Editing a minibinder against a stress-response A/B barrel protein

The target was a stress-response A/B barrel domain-containing protein from Sordariomycetes.

Target sequence: MSSRLIHRVTMFKVQGADNQAQLLAAYDKLAKEQKRHGKPYIAYLCAGRSNREDPRNKGYTLVAHTKFRTMEDMRFYDNECEAHQELKALVKGLGVEAPLTVYFDGTPIVDLTHA

Starting binder: GKELSYNAFLNGKYFAYIPVDLKDDGRMNVYIYIDELNEKKFKKKKKEAKKIVKKIIKKYNPKSAKAYYSDVI

Predicted starting complex, target first:
Amino acid sequence: MSSRLIHRVTMFKVQGADNQAQLLAAYDKLAKEQKRHGKPYIAYLCAGRSNREDPRNKGYTLVAHTKFRTMEDMRFYDNECEAHQELKALVKGLGVEAPLTVYFDGTPIVDLTHA
Amino acid sequence: GKELSYNAFLNGKYFAYIPVDLKDDGRMNVYIYIDELNEKKFKKKKKEAKKIVKKIIKKYNPKSAKAYYSDVI
Repeated sequence: MSSRLIHRVTMFKVQGADNQAQLLAAYDKLAKEQKRHGKPYIAYLCAGRSNREDPRNKGYTLVAHTKFRTMEDMRFYDNECEAHQELKALVKGLGVEAPLTVYFDGTPIVDLTHA
Repeated sequence: GKELSYNAFLNGKYFAYIPVDLKDDGRMNVYIYIDELNEKKFKKKKKEAKKIVKKIIKKYNPKSAKAYYSDVI
């Protein structure tokens, strides 16, 4: 039933509530405008601020989690998606360090939210 | 299809991850993720990465090749 998805996690060291709000708004805009071949292609998108009190976050303040049905969709996201290019430009304008970015494939092992 | 990757260094410091997808029909896709957000420094690292990509393409002599350069966002 569950298909394997490509998970991508991007973590940013963006300081300040206003800058974090701008990046969150950029992810909201990405969600509305992302298209490949005229259709939405990002299977899942969630972004949020990290918990400031937890020292395990190592200074990362904002996290985005995306899922793609194929590696080709993720490569499109990385290199060609106009909506994502706009988000990249915003991040570069904030003058922050490059984010920590990881990806992996998998299916939910446990998912009690949609049973 | 065959997947492999390279890590790129400039003056001993890592600067890019270069996964390579060599398809069964002889097409090659080379992806270059450059760990730099400063535009001037990115362009300099991109020039160095292009030299590495040229060597990779020559080594495998694919029927065709495409290279995609990106930051890590």

All structures and binding outcomes here were predicted computationally, and none was measured experimentally.

The first mutant, Y31->N in the binder's third strand, came out behind the starting design in the prediction. The tyrosine had rested against target R75, whereas the shorter asparagine hydrogen-bonded to target N79, and binder Y33 lost its hydrogen bond to R75. The new bond apparently did not repay the lost hold on the arginine.

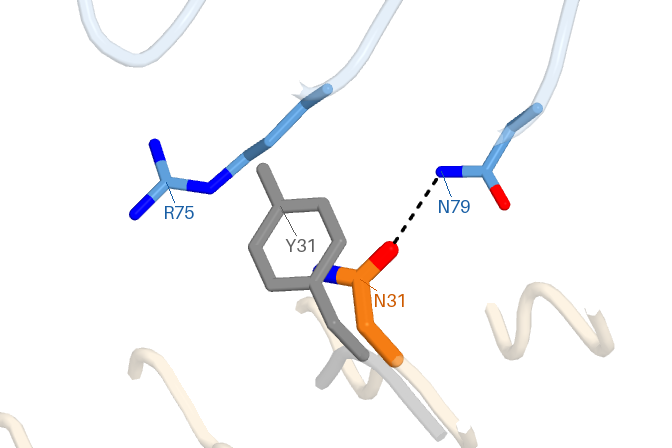
Y31->N beside target R75 and N79, with the old side chain gray, the new one orange and target residues blue. Only one of the repeated predictions is pictured each time, with dashes for its possible hydrogen bonds; the text counts only contacts that most of the models share.

N7->V + I32->G + L37->F + V72->I was predicted to be damaging relative to the parent, meaning the best design so far. Binder loop residue 37 traded target K92, E97 and A98 for P99, while position 72 let go of P99 but kept its backbone bond to target T101. Positions 7 and 32 made no lasting target contact, though glycine can destabilize a strand.

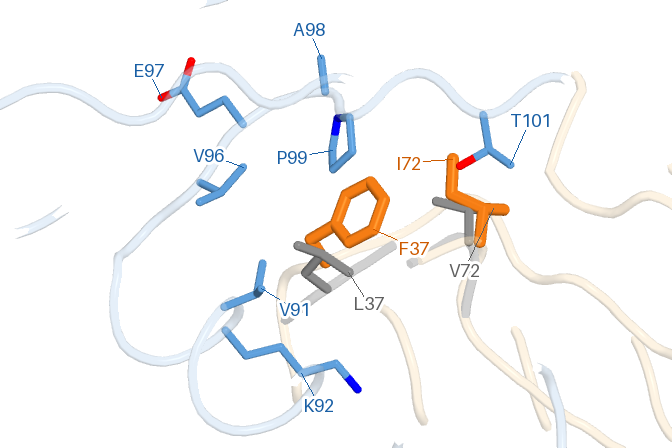
L37->F and V72->I near target V91, K92, V96 to P99 and T101.

L37->F + N38->D + K41->E + S70->T also fell behind in the prediction. Binder F37 added target V91 and P99 to the leucine's contacts, and T70 kept the hydrogen bond to target K88 but lost that to the D78 backbone. The other edits lay off the interface. Broader contact did not make a better design.

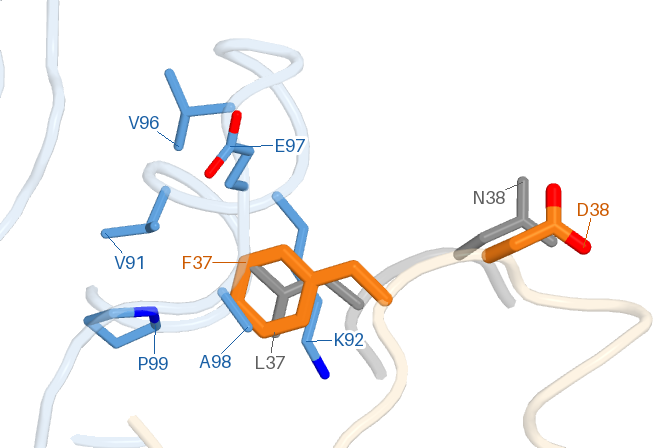
L37->F and N38->D with target V91, K92 and V96 to P99.

I73->Y, at the binder's C-terminus, was predicted to be severely damaging. The isoleucine had nestled among target F12, V91, P99 and the long side chains of K88 and K92, with its backbone bonded to R8. The mutant could not be placed reliably, suggesting that this largely hydrophobic pocket had no room for a tyrosine.

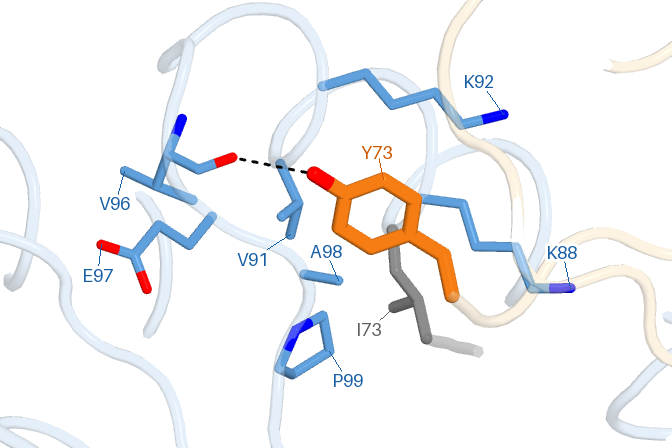
I73->Y among target K88, V91, K92 and V96 to P99.

With I73->L, the mutant came out behind in the prediction. Leucine touched the same pocket residues, kept the backbone bond to target R8 and added one to H84. These contacts did not explain the loss; isoleucine's branching may simply have fitted better.

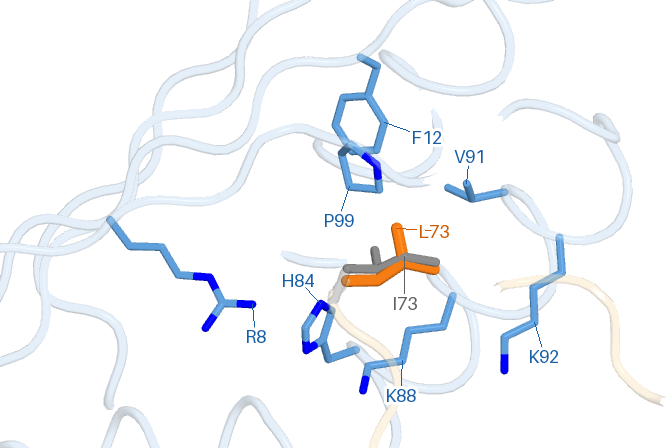
I73->L with target R8, F12, H84, K88, V91, K92 and P99.

K23->L + Y31->F + L37->F + S70->D was predicted to be very damaging, and no dependable binding arrangement emerged. Binder K23 had only grazed target E72, but the other edits altered residues facing target R75, K92 and D78. An aspartate near the acidic D78 might have been repelled, though no edit could be singled out.

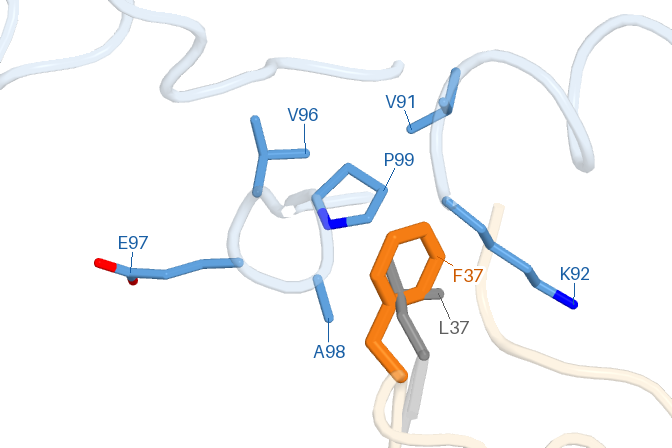
L37->F beside target V91, K92 and V96 to P99.

V72->D was predicted to be tolerated, leaving the mutant about level with the parent. Like valine, aspartate at this binder loop position lay against target P99 and bonded to T101 through its backbone. That bond needs no particular side chain, which probably explained the indifference. The edit was not kept.

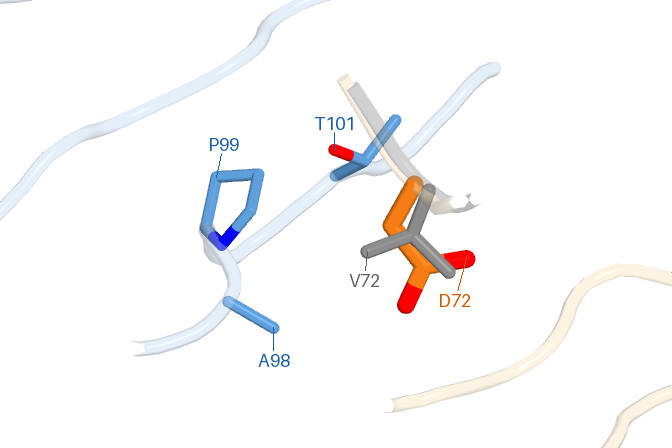
V72->D next to target A98, P99 and T101.

L37->F alone came out far behind in the prediction. The ring reached target V91, V96 and P99 but left E97 and A98, and binder I73 lost target K92 while gaining a backbone bond to H84. The larger residue may have crowded the pocket's rim. Earlier combinations containing it had sometimes fared less badly, so its cost seemed to depend on context.

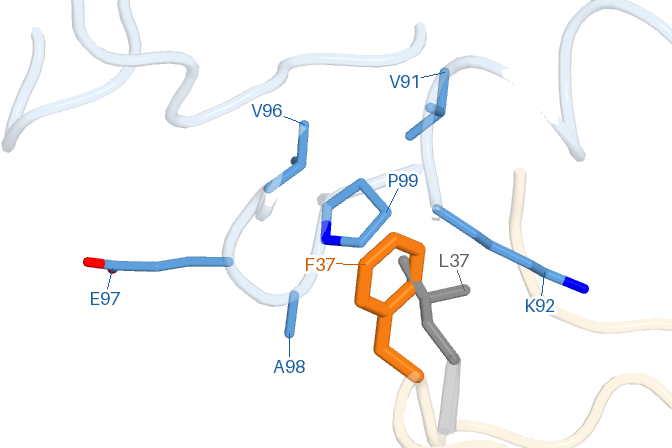
L37->F on its own, with target V91, K92 and V96 to P99.

S70->T, in the binder's fourth strand, came out ahead in the prediction and became the parent. Threonine preserved serine's hydrogen bonds to target K88 and the D78 backbone, and binder Y17 gained one to target Y103. Threonine favors strands, so it may have steadied this segment while retaining the hydroxyl.

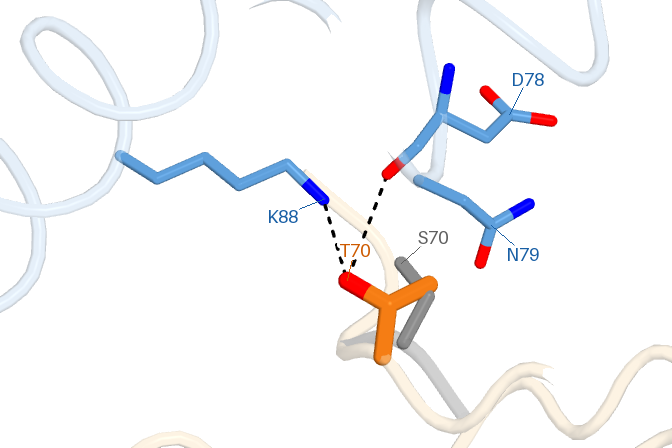
S70->T with target D78, N79 and K88.

On this new parent, Y31->N + L37->F + Y68->N was predicted to be strongly damaging, with no trustworthy placement on the target. It combined two edits that had each lost alone with removal of the binder ring lying on target N79. The contribution of Y68->N remained unknown.

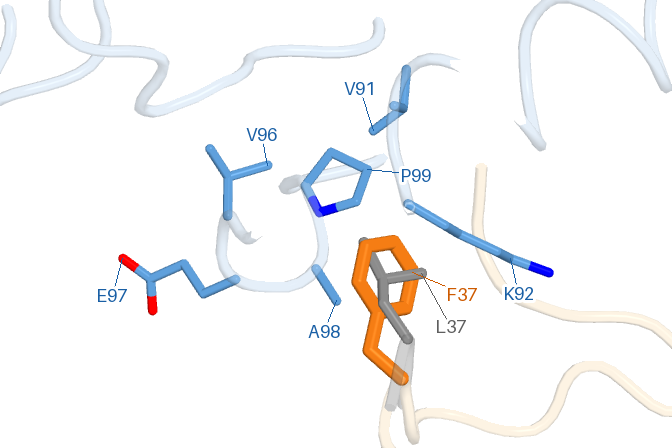
L37->F near target V91, K92 and V96 to P99.

The prediction put K23->E + Y69->F + D71->N + I73->L far behind. Binder D71 had formed salt bridges with target K88 and K92, which the neutral asparagine only brushed. Binder L73 missed K92, although binder E39 picked up a salt bridge to it. Positions 23 and 69 had been peripheral, so the lost charge and altered pocket fit were the likelier causes.

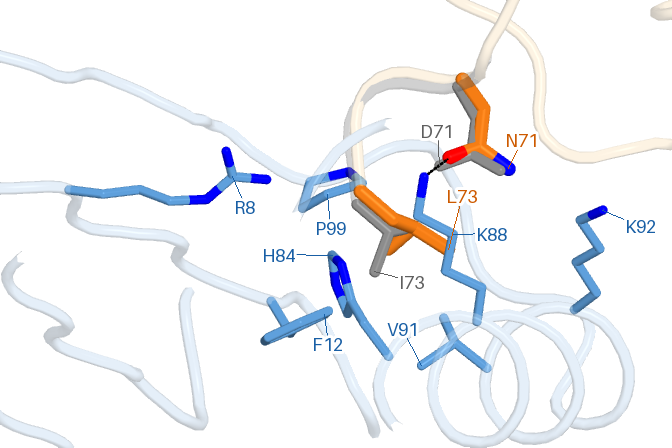
I73->L and D71->N with target R8, F12, H84, K88, V91, K92 and P99.

K13->E made essentially no difference in the prediction and was not carried forward. Neither residue at this position in the binder's second strand held a contact with the target, consistent with a harmless charge reversal.

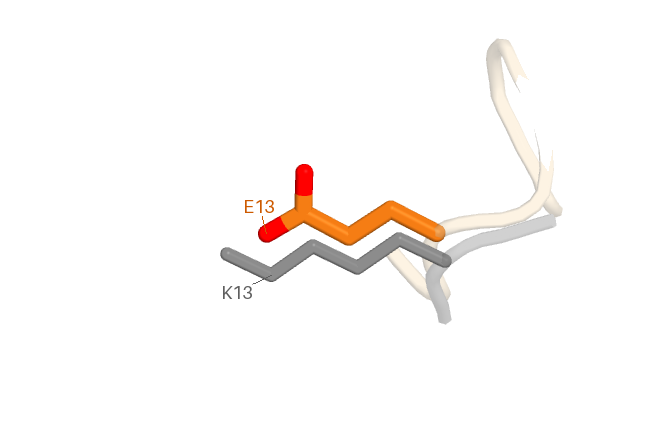
K13->E, with no target residue near enough to show.

P19->M + Y33->H + Y68->F + D71->A was predicted to be highly damaging and yielded no reliable complex. Binder Y33 had hydrogen-bonded to target R75 and D78, which the shorter histidine might not reach, and alanine could not replace D71's salt bridges. These possible costs could not be separated from the edits facing target R75 and N79 at positions 19 and 68.

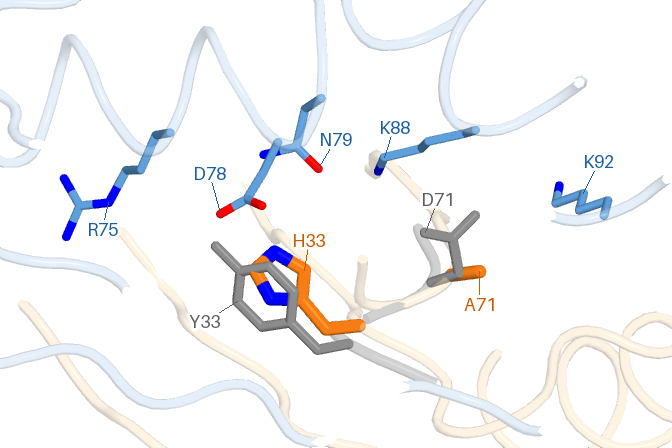
Y33->H and D71->A with target R75, D78, N79, K88 and K92.

I73->T came out behind in the prediction. Threonine retained target R8, F12 and K88 but no longer reached V91, K92 or P99, and binder T70 lost its bond to the target's D78 backbone. Although branched like isoleucine, it was probably too small and polar to fill the pocket.

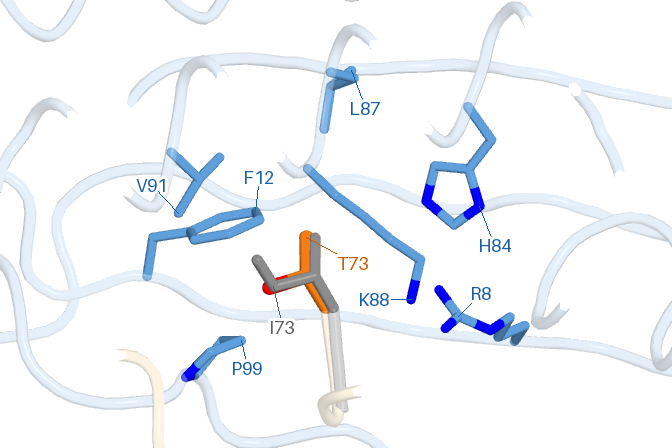
I73->T among target R8, F12, H84, L87, K88, V91 and P99.

D35->Y + E36->Q + Y69->R + I73->L trailed far behind in the prediction, without a credible docked position. Binder D35 and E36 had only skimmed target A98, and Y69 target N79. I73->L alone had cost less on an earlier parent, hinting that these marginal positions also mattered.

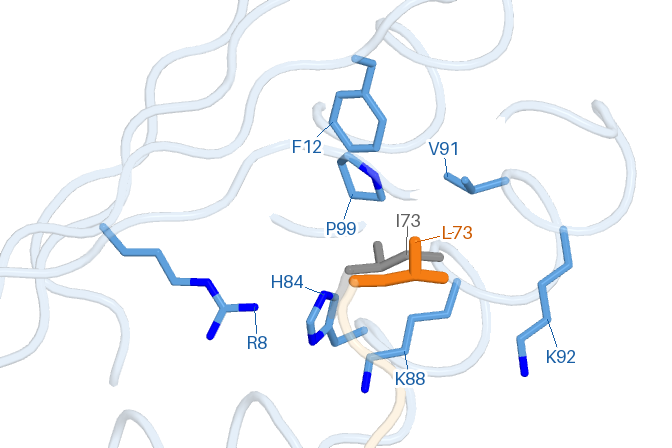
I73->L beside target R8, F12, H84, K88, V91, K92 and P99.

D71->S by itself was predicted to be severely damaging, leaving the binder's placement uncertain. Serine lacks the charge that had paired this loop residue with target K88 and K92. Together with the asparagine and alanine mutants, this pointed to the salt bridges as a main anchor.

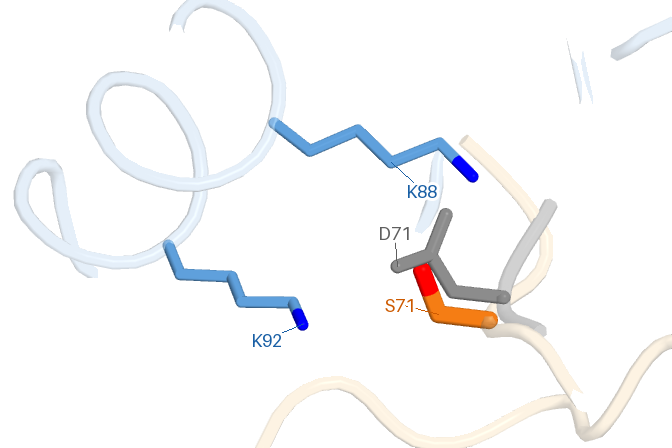
D71->S facing target K88 and K92.

F9->Y + M28->I + E48->A + V72->N was predicted to be advantageous, and all four edits passed into the parent. Only binder position 72 touched the target, where asparagine kept P99 and the backbone bond to T101 but gave up A98. Binder E3 gained a salt bridge to target R75, while D71 lost its packing against target K88. The new bridge may have helped, but no single edit could be credited.

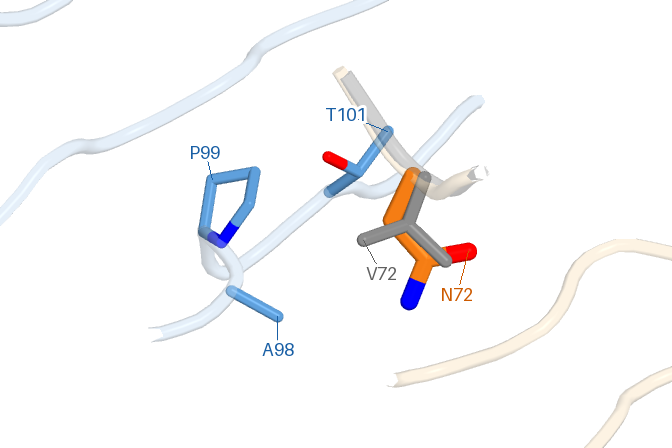
V72->N beside target A98, P99 and T101.

E3->Q + Y31->N + Y68->D + N72->F came out behind in the prediction. Binder Q3 lost the salt bridge to target R75, and D68 kept target N79 but left E80, whose like charge may have repelled it. Binder N31 still touched R75 and bonded to N79, and F72 retained asparagine's contacts. The changes at positions 3 and 68 offered plausible, unproven explanations.

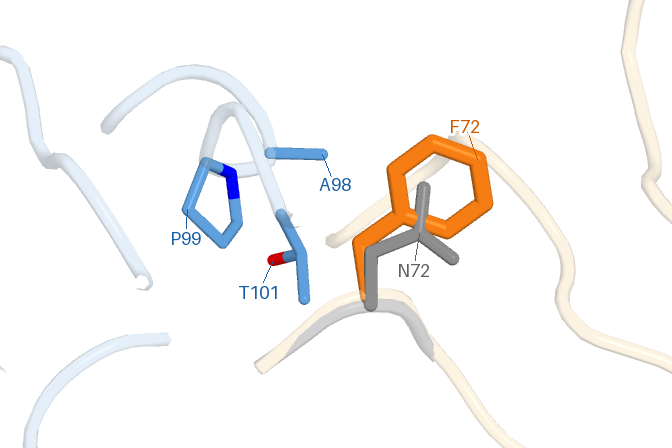
N72->F with target A98, P99 and T101.

I32->T + K50->E + Y60->F came out ahead in the prediction and was kept. Position 32 in the binder's third strand and positions 50 and 60 in its helix had no persistent target contact before or after. Contacts did not explain the gain, which may have arisen within the binder's fold.

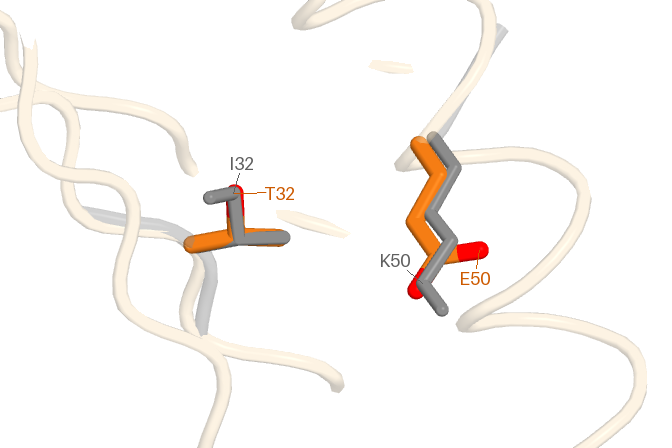
I32->T and K50->E, with no target residue close enough to show.

That mutant was the best overall, far ahead of the start in the prediction and with a confidently modelled interface. It carried F9->Y + M28->I + I32->T + E48->A + K50->E + Y60->F + S70->T + V72->N.

Final binder: GKELSYNAYLNGKYFAYIPVDLKDDGRINVYTYIDELNEKKFKKKKKAAEKIVKKIIKKFNPKSAKAYYTDNI

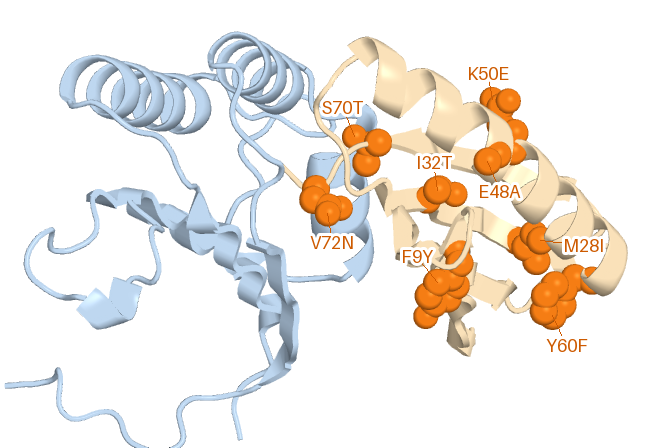
The final complex, with the target pale blue, the binder pale orange and side chains changed from the start as orange spheres.

The predictions favored a binder anchored through its C-terminal residues. Position 73 did best as isoleucine, filling the pocket of target F12, K88, V91, K92 and P99 with its backbone bonded to R8. Position 71 wanted an acidic side chain for target K88 and K92, and position 70 a small hydroxyl, preferably threonine, for K88 and the D78 backbone. Position 72 appeared permissive, since its bond to target T101 came from the backbone.

Around this anchor, the favored design kept leucine at 37 against target V96 to A98, and tyrosines at 31, 33 and 68 along target R75, D78, N79 and E80. Binder E3 and P19 also met R75, and Y17 bonded to target Y103. Of these supporting positions, only 31 and 37 were edited alone. The predictions argued against neutralizing binder D71, replacing I73 with tyrosine, leucine or threonine, enlarging L37 to phenylalanine, or shrinking Y31 to asparagine.